# Side-chain swaps in a nanobody against the nucleoid-associated protein CL565_05015

Target, bacterial CL565_05015 (possibly one domain of it): MNMQGLMKKAQEMQKKMEQLQEELGDVEVTGTSGGGMVTVVMTCKGMTKSLKVAPELVSGDDKEMMEDLVVAAMNDARTKADAKMSEETQKAMQNMGIPPGALGGGLPF

Starting nanobody: QVQLVESGGGSVQAGGSLRLSCAASGYLDGNYAMAWFRQAPGKGDERVAVIDLGDGRTNYADSVKGRFTISQDNAKNTVYLQMNSLKPEDTALYYCASIKKVYGFLIPYNWGQGTQVTVSS

Folding the sequences together gives this model.
């Protein structure tokens, strides 16, 4: 593959990644904790959209447990958002015939 | 957009040495790698060397192992290719490219126009 062909392929990869981030960045995921007593909605870009806490946690007297469950739900949402982005990136690159890779082994050039 | 400018090319006798520089117009953090490629007439591009800007790990083509060394100077946003024991078959246009690491994929983002290296016997 000559230099022009390598650059064209790189530009296709760049454009596809830009499109994915635009299309997926506003897609929402839901993180949960405490068996669903806390739910967090987050975009794949990582923007928190909502937090819902079960009334039982609000009316109880264990503020620290409520706070821990909120953190857990936020972390679960973040994990799901990252997983979604990674999944869609892998699909897009596979459809373009591009394997994942570390230095030396997986470079598309 | 970061621009890459190569320098240090020229003509040298077989057995000689040259040091190529690839200067970046902006900061490239550890989410990037930098690579040197070469293109000889009638041949496809060969990836000669790569360095991970995050951890400094390197990889080389078999054709240059033991003779070429890639290194970085983060303070100057510059990557170097030290080429020793040069052979006529090393004659090529050498260019560098920046490669962004994205979700386990390596995506080239920028490359320079290259610098000519000519090795005469």
């Amino acid at each position: 593959m000559n230099m022009q062909g390598l650059m064209k392929k790189a530009q296709e990869m760049q454009k596809k990644m830009e499109q994915l981030q635009e299309e997926l960045g506003d897609v929402e995921v839901t993180g949960t904790s405490g068996g669903g007593m806390v739910t967090v909605v987050m975009t794949c870009k990582g923007m928190t959209k909502s937090l819902k806490v079960a009334p039982e946690l609000v009316s109880g007297d264990d503020k620290e447990m409520m706070e821990d469950l909120v953190v857990a739900a936020m972390n679960d949402a973040r994990t799901k958002a990252d997983a979604k982005m990674s999944e869609e990136t892998q699909k897009a690159m596979q459809n373009m015939g591009i394997p994942p890779g570390a230095l030396g082994g997986g470079l598309p050039f | 957009q970061v621009q890459l400018v190569e320098s240090g090319g020229g003509s040298v006798q077989a057995g000689g040495s040259l040091r190529l520089s690839c200067a970046a117009s902006g900061y490239l953090d550890g989410n990037y790698a930098m690579a040197w490629f070469r293109q000889a007439p009638g041949k496809g591009d060969e990836r000669v060397a790569v360095i991970d800007l995050g951890d400094g790990r390197t990889n080389y083509a078999d054709s240059v192992k033991g003779r070429f060394t890639i290194s970085q100077d983060n303070a100057k946003n510059t990557v170097y290719l030290q080429m020793n024991s040069l052979k006529p078959e090393d004659t090529a246009l050498y260019y560098c490219a920046s490669i962004k690491k994205v979700y386990g994929f390596l995506i080239p983002y920028n490359w320079g126009q290259g610098t000519q290296v000519t090795v005469s016997s």

The site combines methionine-rich helices, spanning target Met3 to Gln21 and Asp82 to Gln94, with the N-terminus and a loop from Ile98 to Phe109. The nanobody meets it through CDR3 and several framework residues. Numbering is sequential along each chain, not an antibody scheme.

All structures and outcomes here are computed, and none has been checked at the bench. Each step changes the nanobody and is compared with the reference, the best design so far.

## 1. Position 105

The first swap is phenylalanine 105 to leucine. This CDR3 ring rests against target Thr89, Gln90, Met93, Ile98, Pro99 and Pro100.

The predicted loss is large, and no reliable binding pose emerges. Leucine is hydrophobic too, but probably lacks the broad, flat face needed to span helix and loop.

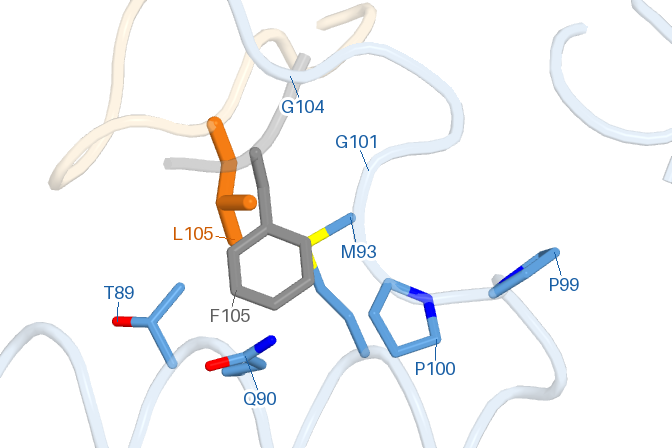
Phenylalanine 105 to leucine near target Thr89, Met93 and Pro100, with the old side chain gray, the new one orange and target residues blue. Dashes in these pictures mark polar contacts in a single prediction; the text goes by what most predictions agree on, which may be fewer bonds.

## 2. Positions 107 and 108

Isoleucine 107 to methionine comes with proline 108 to glutamate, both in CDR3. Ile107 lies along target Met13, Gln14 and Met17, while Pro108 touches Ala10 and hydrogen-bonds to Gln14 through its backbone.

The pair ranks worse, with an uncertain pose. Both swaps add flexibility, and glutamate brings charge to a largely nonpolar surface, so either could be responsible.

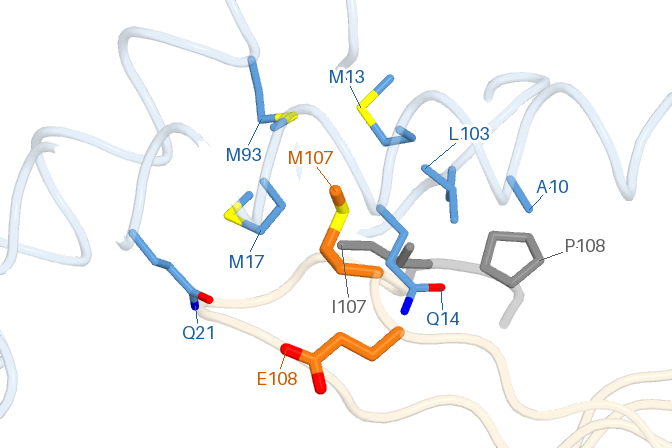
Isoleucine 107 to methionine and proline 108 to glutamate, with target Ala10, Met13, Gln14 and Met17.

## 3. Position 103

Next is tyrosine 103 to serine, at a CDR3 position covering target Met85, Ser86 and Thr89.

Predicted affinity is far lower, and the model cannot place the nanobody with confidence. Serine keeps a hydroxyl but loses the ring, which likely leaves this helix face uncovered.

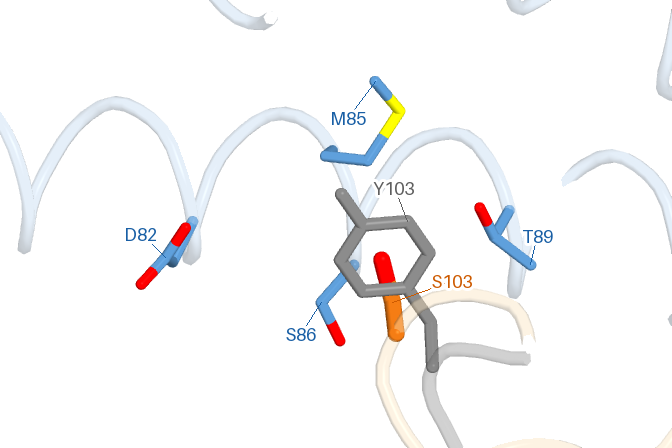
Tyrosine 103 to serine beside target Asp82, Met85, Ser86 and Thr89.

## 4. Positions 50 and 52

This step combines valine 50 to arginine with aspartate 52 to leucine. Neither CDR2 residue contacts the target consistently.

The combination is computed to be unfavorable and yields no dependable pose. The original contacts do not explain why, although a long, charged arginine may sit poorly near the target's leucine-containing loop.

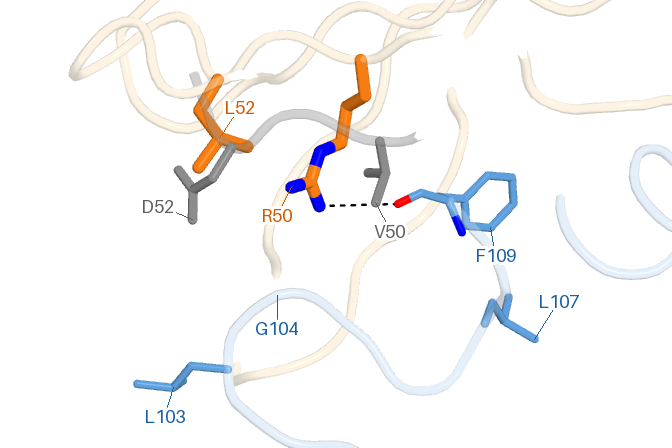
Valine 50 to arginine and aspartate 52 to leucine, with target Leu103, Leu107 and Phe109.

## 5. Position 104

The swap is glycine 104 to arginine. This CDR3 glycine forms a backbone-to-backbone hydrogen bond with target Gly101.

The design is predicted to bind far worse, and its placement is unresolved. Glycine allows close approach and unusual backbone angles, either of which a large side chain could compromise.

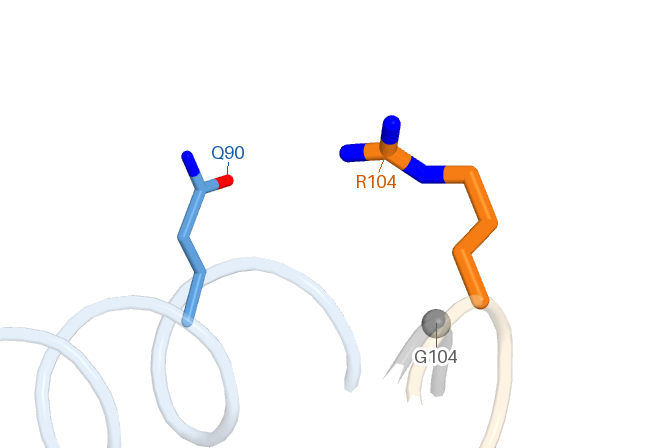
Glycine 104 to arginine, with target Gln90.

## 6. Positions 50 and 109

Valine 50 to serine is paired with tyrosine 109 to serine. Val50 has no steady partner, while Tyr109 in CDR3 leans on target Gln14.

This gives a predicted loss and no trustworthy pose. Serine may be too short to reach Gln14, or too polar at position 50; the pairing cannot separate the two.

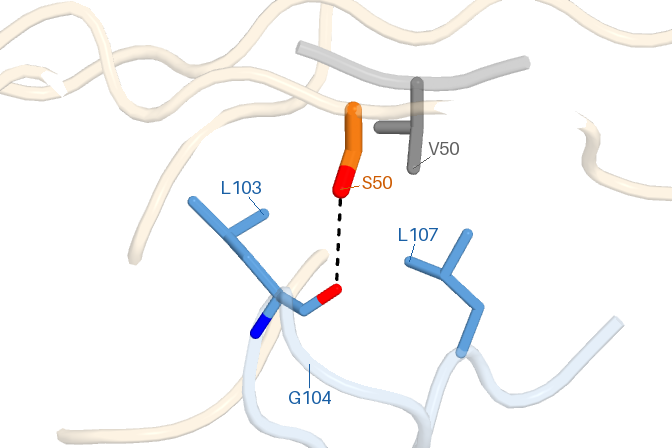
Valine 50 to serine, with target Leu103, Gly104 and Leu107.

## 7. Positions 52 and 109

Here aspartate 52 to glutamine accompanies tyrosine 109 to valine. Only the tyrosine has a regular contact, with target Gln14.

The variant ranks far worse, with no settled binding mode. Short, nonpolar valine may be a poor partner for Gln14, but the CDR2 swap could also contribute.

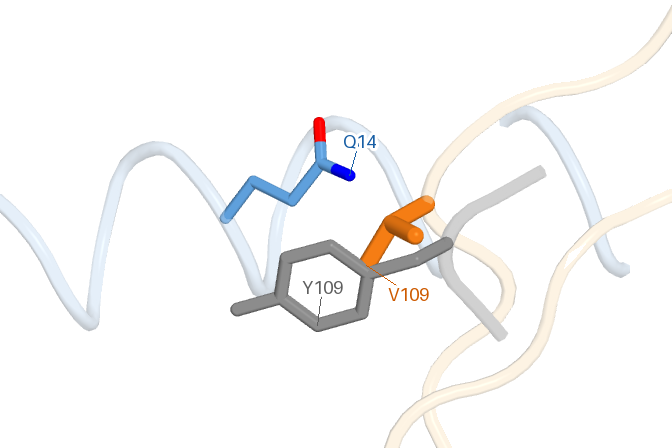
Tyrosine 109 to valine beside target Gln14.

## 8. Position 108

Proline 108 to tyrosine is tried alone. The proline sits against target Ala10, its backbone bonded to Gln14.

The swap is computed to be strongly unfavorable, and the pose is uncertain. Proline probably offers a compact fit and a backbone restraint that tyrosine cannot reproduce.

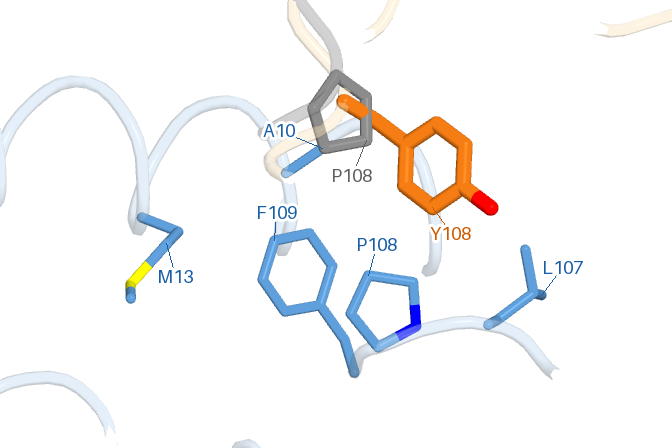
Proline 108 to tyrosine, with target Ala10, Met13, Leu107 and Phe109.

## 9. Positions 50 and 105

Valine 50 to isoleucine joins phenylalanine 105 to tyrosine. Val50 lacks a stable contact, and Phe105 bridges the target's Thr89–Met93 helix face and Ile98–Pro100 loop.

Predicted affinity is higher, so this becomes the reference. Ile50 reaches target Leu103, and Tyr105 keeps the same partners as phenylalanine. Nanobody Arg47 also gains a hydrogen bond to the Leu103 backbone, and nanobody Pro108 meets target Met13. Extra nonpolar reach with the ring preserved is a plausible explanation, though neither swap is isolated.

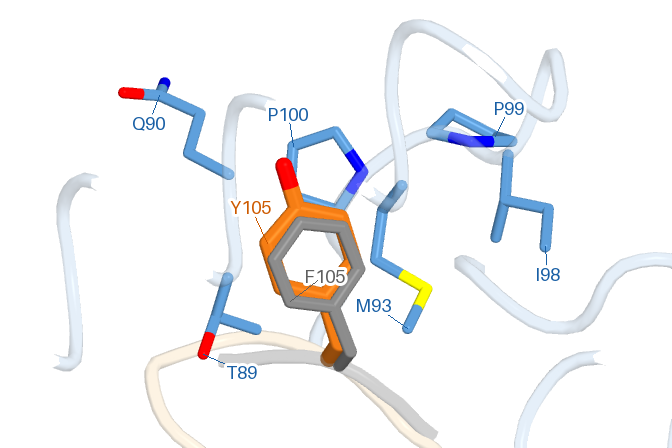
Phenylalanine 105 to tyrosine among target Thr89, Gln90, Met93, Ile98, Pro99 and Pro100.

## 10. Positions 51 and 109

The swaps are isoleucine 51 to glutamate and tyrosine 109 to alanine. Ile51 in CDR2 has no consistent target contact; Tyr109 now both touches Gln14 and shares a backbone hydrogen bond with it.

The result is a predicted loss. Ala109 only grazes Gln14, Glu51 finds no partner, and nanobody Ile99 and Pro108 lose target Leu107. The thinner interface may be responsible, as may a charge at position 51, which usually faces the nanobody's core.

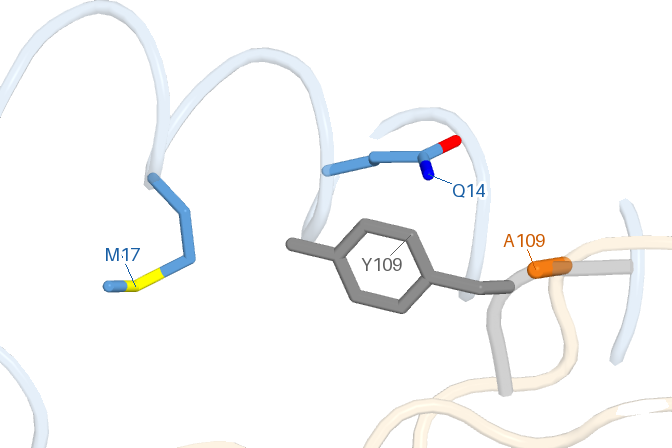
Tyrosine 109 to alanine, with target Gln14 and Met17.

## 11. Position 102

Now comes valine 102 to phenylalanine. In the reference, this CDR3 valine only brushes target Met17 and Thr89.

The design is predicted to bind better and takes over as the reference. Phe102 settles against Met17, Gln21 and Thr89, probably filling space between the helices that valine leaves open. Nanobody Tyr109 also reaches Met17, while nanobody Ile99 loses target Leu107 and nanobody Pro108 loses Met13.

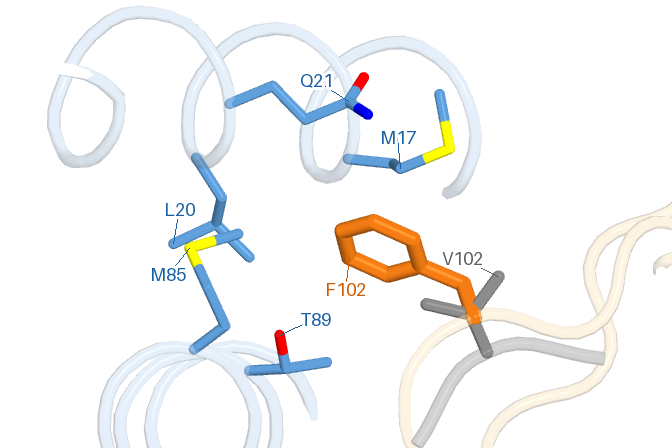
Valine 102 to phenylalanine among target Met17, Leu20, Gln21, Met85 and Thr89.

## 12. Positions 103 and 109

Tyrosine 103 to arginine is combined with tyrosine 109 to lysine. Tyr103 covers target Asp82, Met85, Ser86 and Thr89, and Tyr109 contacts Gln14 and Met17.

The predicted loss is large, with no convincing pose. Trading both rings for flexible, positively charged chains may remove too much packing at once.

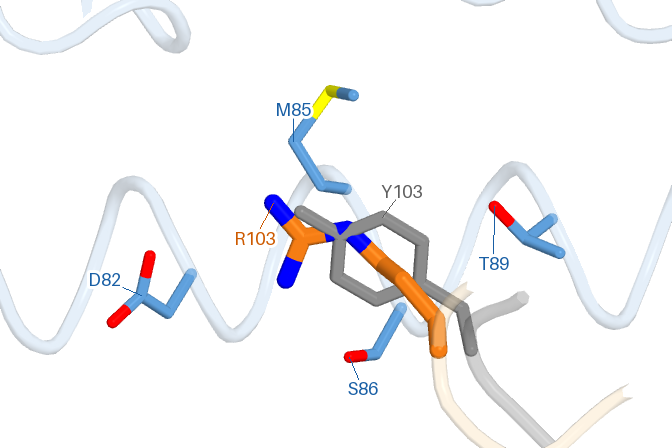
Tyrosine 103 to arginine, with target Asp82, Met85, Ser86 and Thr89.

## 13. Position 103

Tyrosine 103 to arginine is now made alone, replacing the same ring on the target's Asp82–Thr89 stretch.

It ranks worse. Arg103 forms a salt bridge with Asp82, hydrogen-bonds to Ser86 and still touches Met85 and Thr89, yet these interactions apparently fail to replace the ring's fit. The drop is smaller than in step 12, suggesting that Lys109 adds its own penalty there.

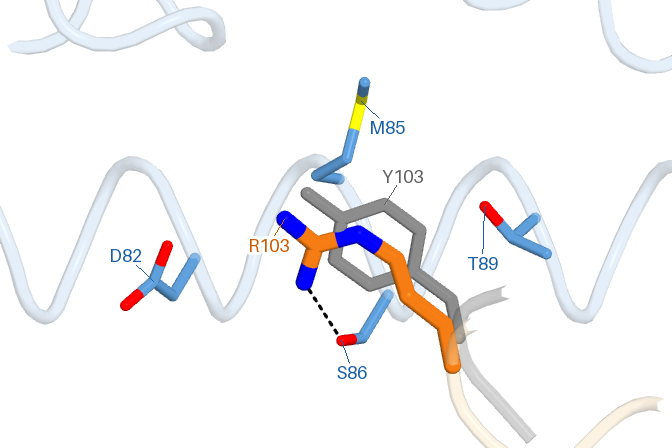
Tyrosine 103 to arginine as a single swap, beside target Asp82, Met85, Ser86 and Thr89.

## 14. Position 104

This step makes glycine 104 to tyrosine, where the nanobody backbone bonds to that of target Gly101.

Predicted affinity is lower. The hydrogen bond survives and the ring gains no steady contact, so contacts alone do not explain the loss. As with arginine, crowding or backbone strain is plausible.

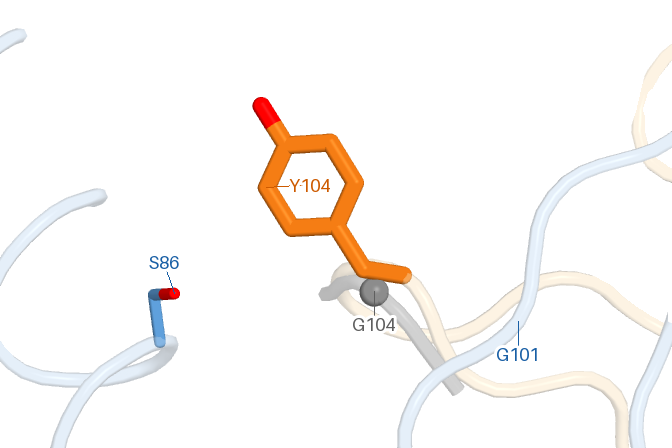
Glycine 104 to tyrosine, with target Ser86 and Gly101.

## 15. Positions 30 and 109

Glycine 30 to serine comes with tyrosine 109 to glutamine. Gly30 in CDR1 has no regular target partner, while Tyr109 lies against Gln14 and Met17.

The pair gives a predicted gain and becomes the reference. Gln109 hydrogen-bonds to target Gln14, although its Met17 contact and the bond from nanobody Pro108 to Gln14 disappear. A neutral amide of this length may suit Gln14 well. Ser30 makes no steady contact but could stiffen CDR1, so the credit cannot be assigned.

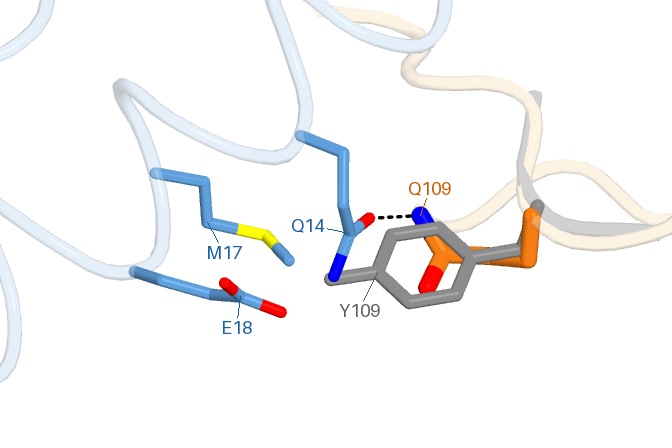
Tyrosine 109 to glutamine, with target Gln14, Met17 and Glu18.

## 16. Position 106

The swap is leucine 106 to alanine, at a CDR3 residue resting on target Gly101.

It is computed to be unfavorable. Ala106 touches target Leu107 instead, and nanobody Asn59 loses target Leu103 and Gly104. Leucine's shape may help hold the target loop against CDR2.

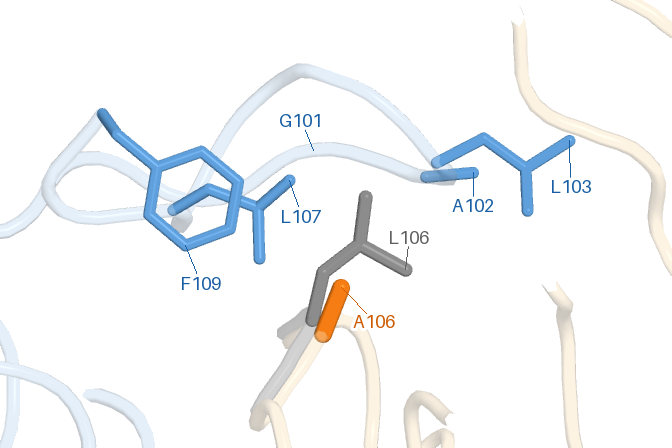
Leucine 106 to alanine, with target Gly101, Ala102, Leu103 and Leu107.

## 17. Positions 59 and 105

Asparagine 59 to methionine is paired with tyrosine 105 to glycine. Asn59 in CDR2 contacts target Leu103 and Gly104; Tyr105 spans Thr89, Gln90, Met93 and Ile98–Pro100.

This design ranks far worse and cannot be positioned reliably. Losing the ring is the likely cause, consistent with step 1, but Met59 is not tested separately.

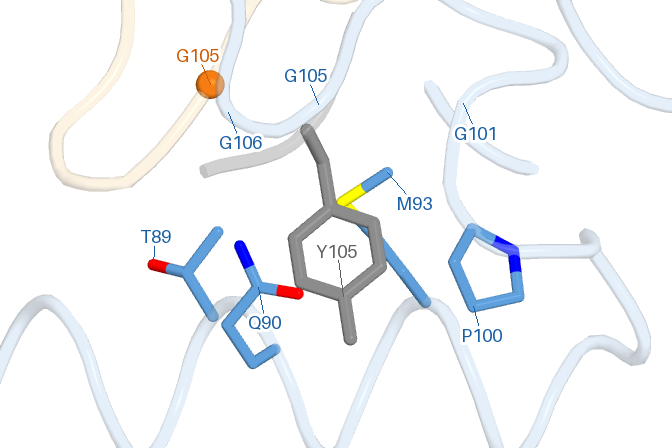
Tyrosine 105 to glycine, with target Thr89, Gln90, Met93 and Pro100.

## 18. Positions 106 and 108

Leucine 106 to isoleucine accompanies proline 108 to aspartate. Leu106 touches target Gly101, and Pro108 sits against target Ala10 and Phe109.

Predicted affinity is far lower, with the pose in doubt. Aspartate removes proline's restraint and brings charge to nonpolar neighbors, while isoleucine's branching may also fit poorly.

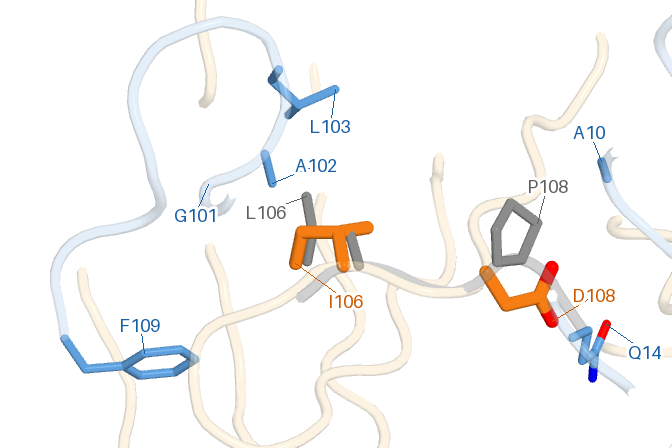
Leucine 106 to isoleucine and proline 108 to aspartate, with target Ala10, Gly101 and Phe109.

## The best design

The reference from step 15 is the best overall, carrying Ser30, Ile50, Phe102, Tyr105 and Gln109. It is predicted to bind far better than the start, with moderate confidence in the modelled interface.

Final nanobody: QVQLVESGGGSVQAGGSLRLSCAASGYLDSNYAMAWFRQAPGKGDERVAIIDLGDGRTNYADSVKGRFTISQDNAKNTVYLQMNSLKPEDTALYYCASIKKFYGYLIPQNWGQGTQVTVSS

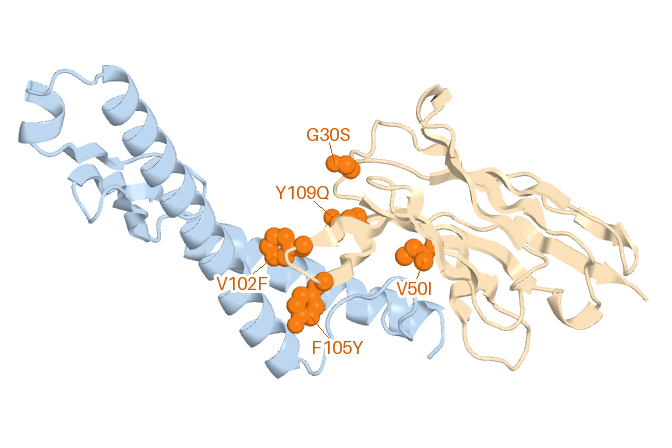
The final complex, with the target pale blue, the nanobody pale orange and side chains that differ from the start as orange spheres.

## What this target wants

The predictions favor an aromatic-rich CDR3: Phe102 between target Met17 and Thr89, Tyr103 over Met85 and Ser86, and a ring at 105 bridging Met93 and the Ile98–Pro100 loop. They also favor keeping nanobody Gly104, Leu106 and Pro108, probably for shape. Nanobody Ile107 covers target Met13 to Met17, though it is never changed alone.

At the edges, the favored choices are nonpolar Ile50 against target Leu103 and neutral, polar Gln109 facing Gln14, each supported only by paired swaps. The framework completes the modelled interface, with Asp45 holding the target's N-terminus, Arg47 bonding to its loop backbone and Trp111 contacting target Leu6, Met7 and Phe109. None of these framework residues is varied.

The predictions argue against removing the rings at 103 or 105, adding bulk at 104, or replacing Pro108. Every design that introduces a charged side chain ranks worse, even the one that gains a salt bridge.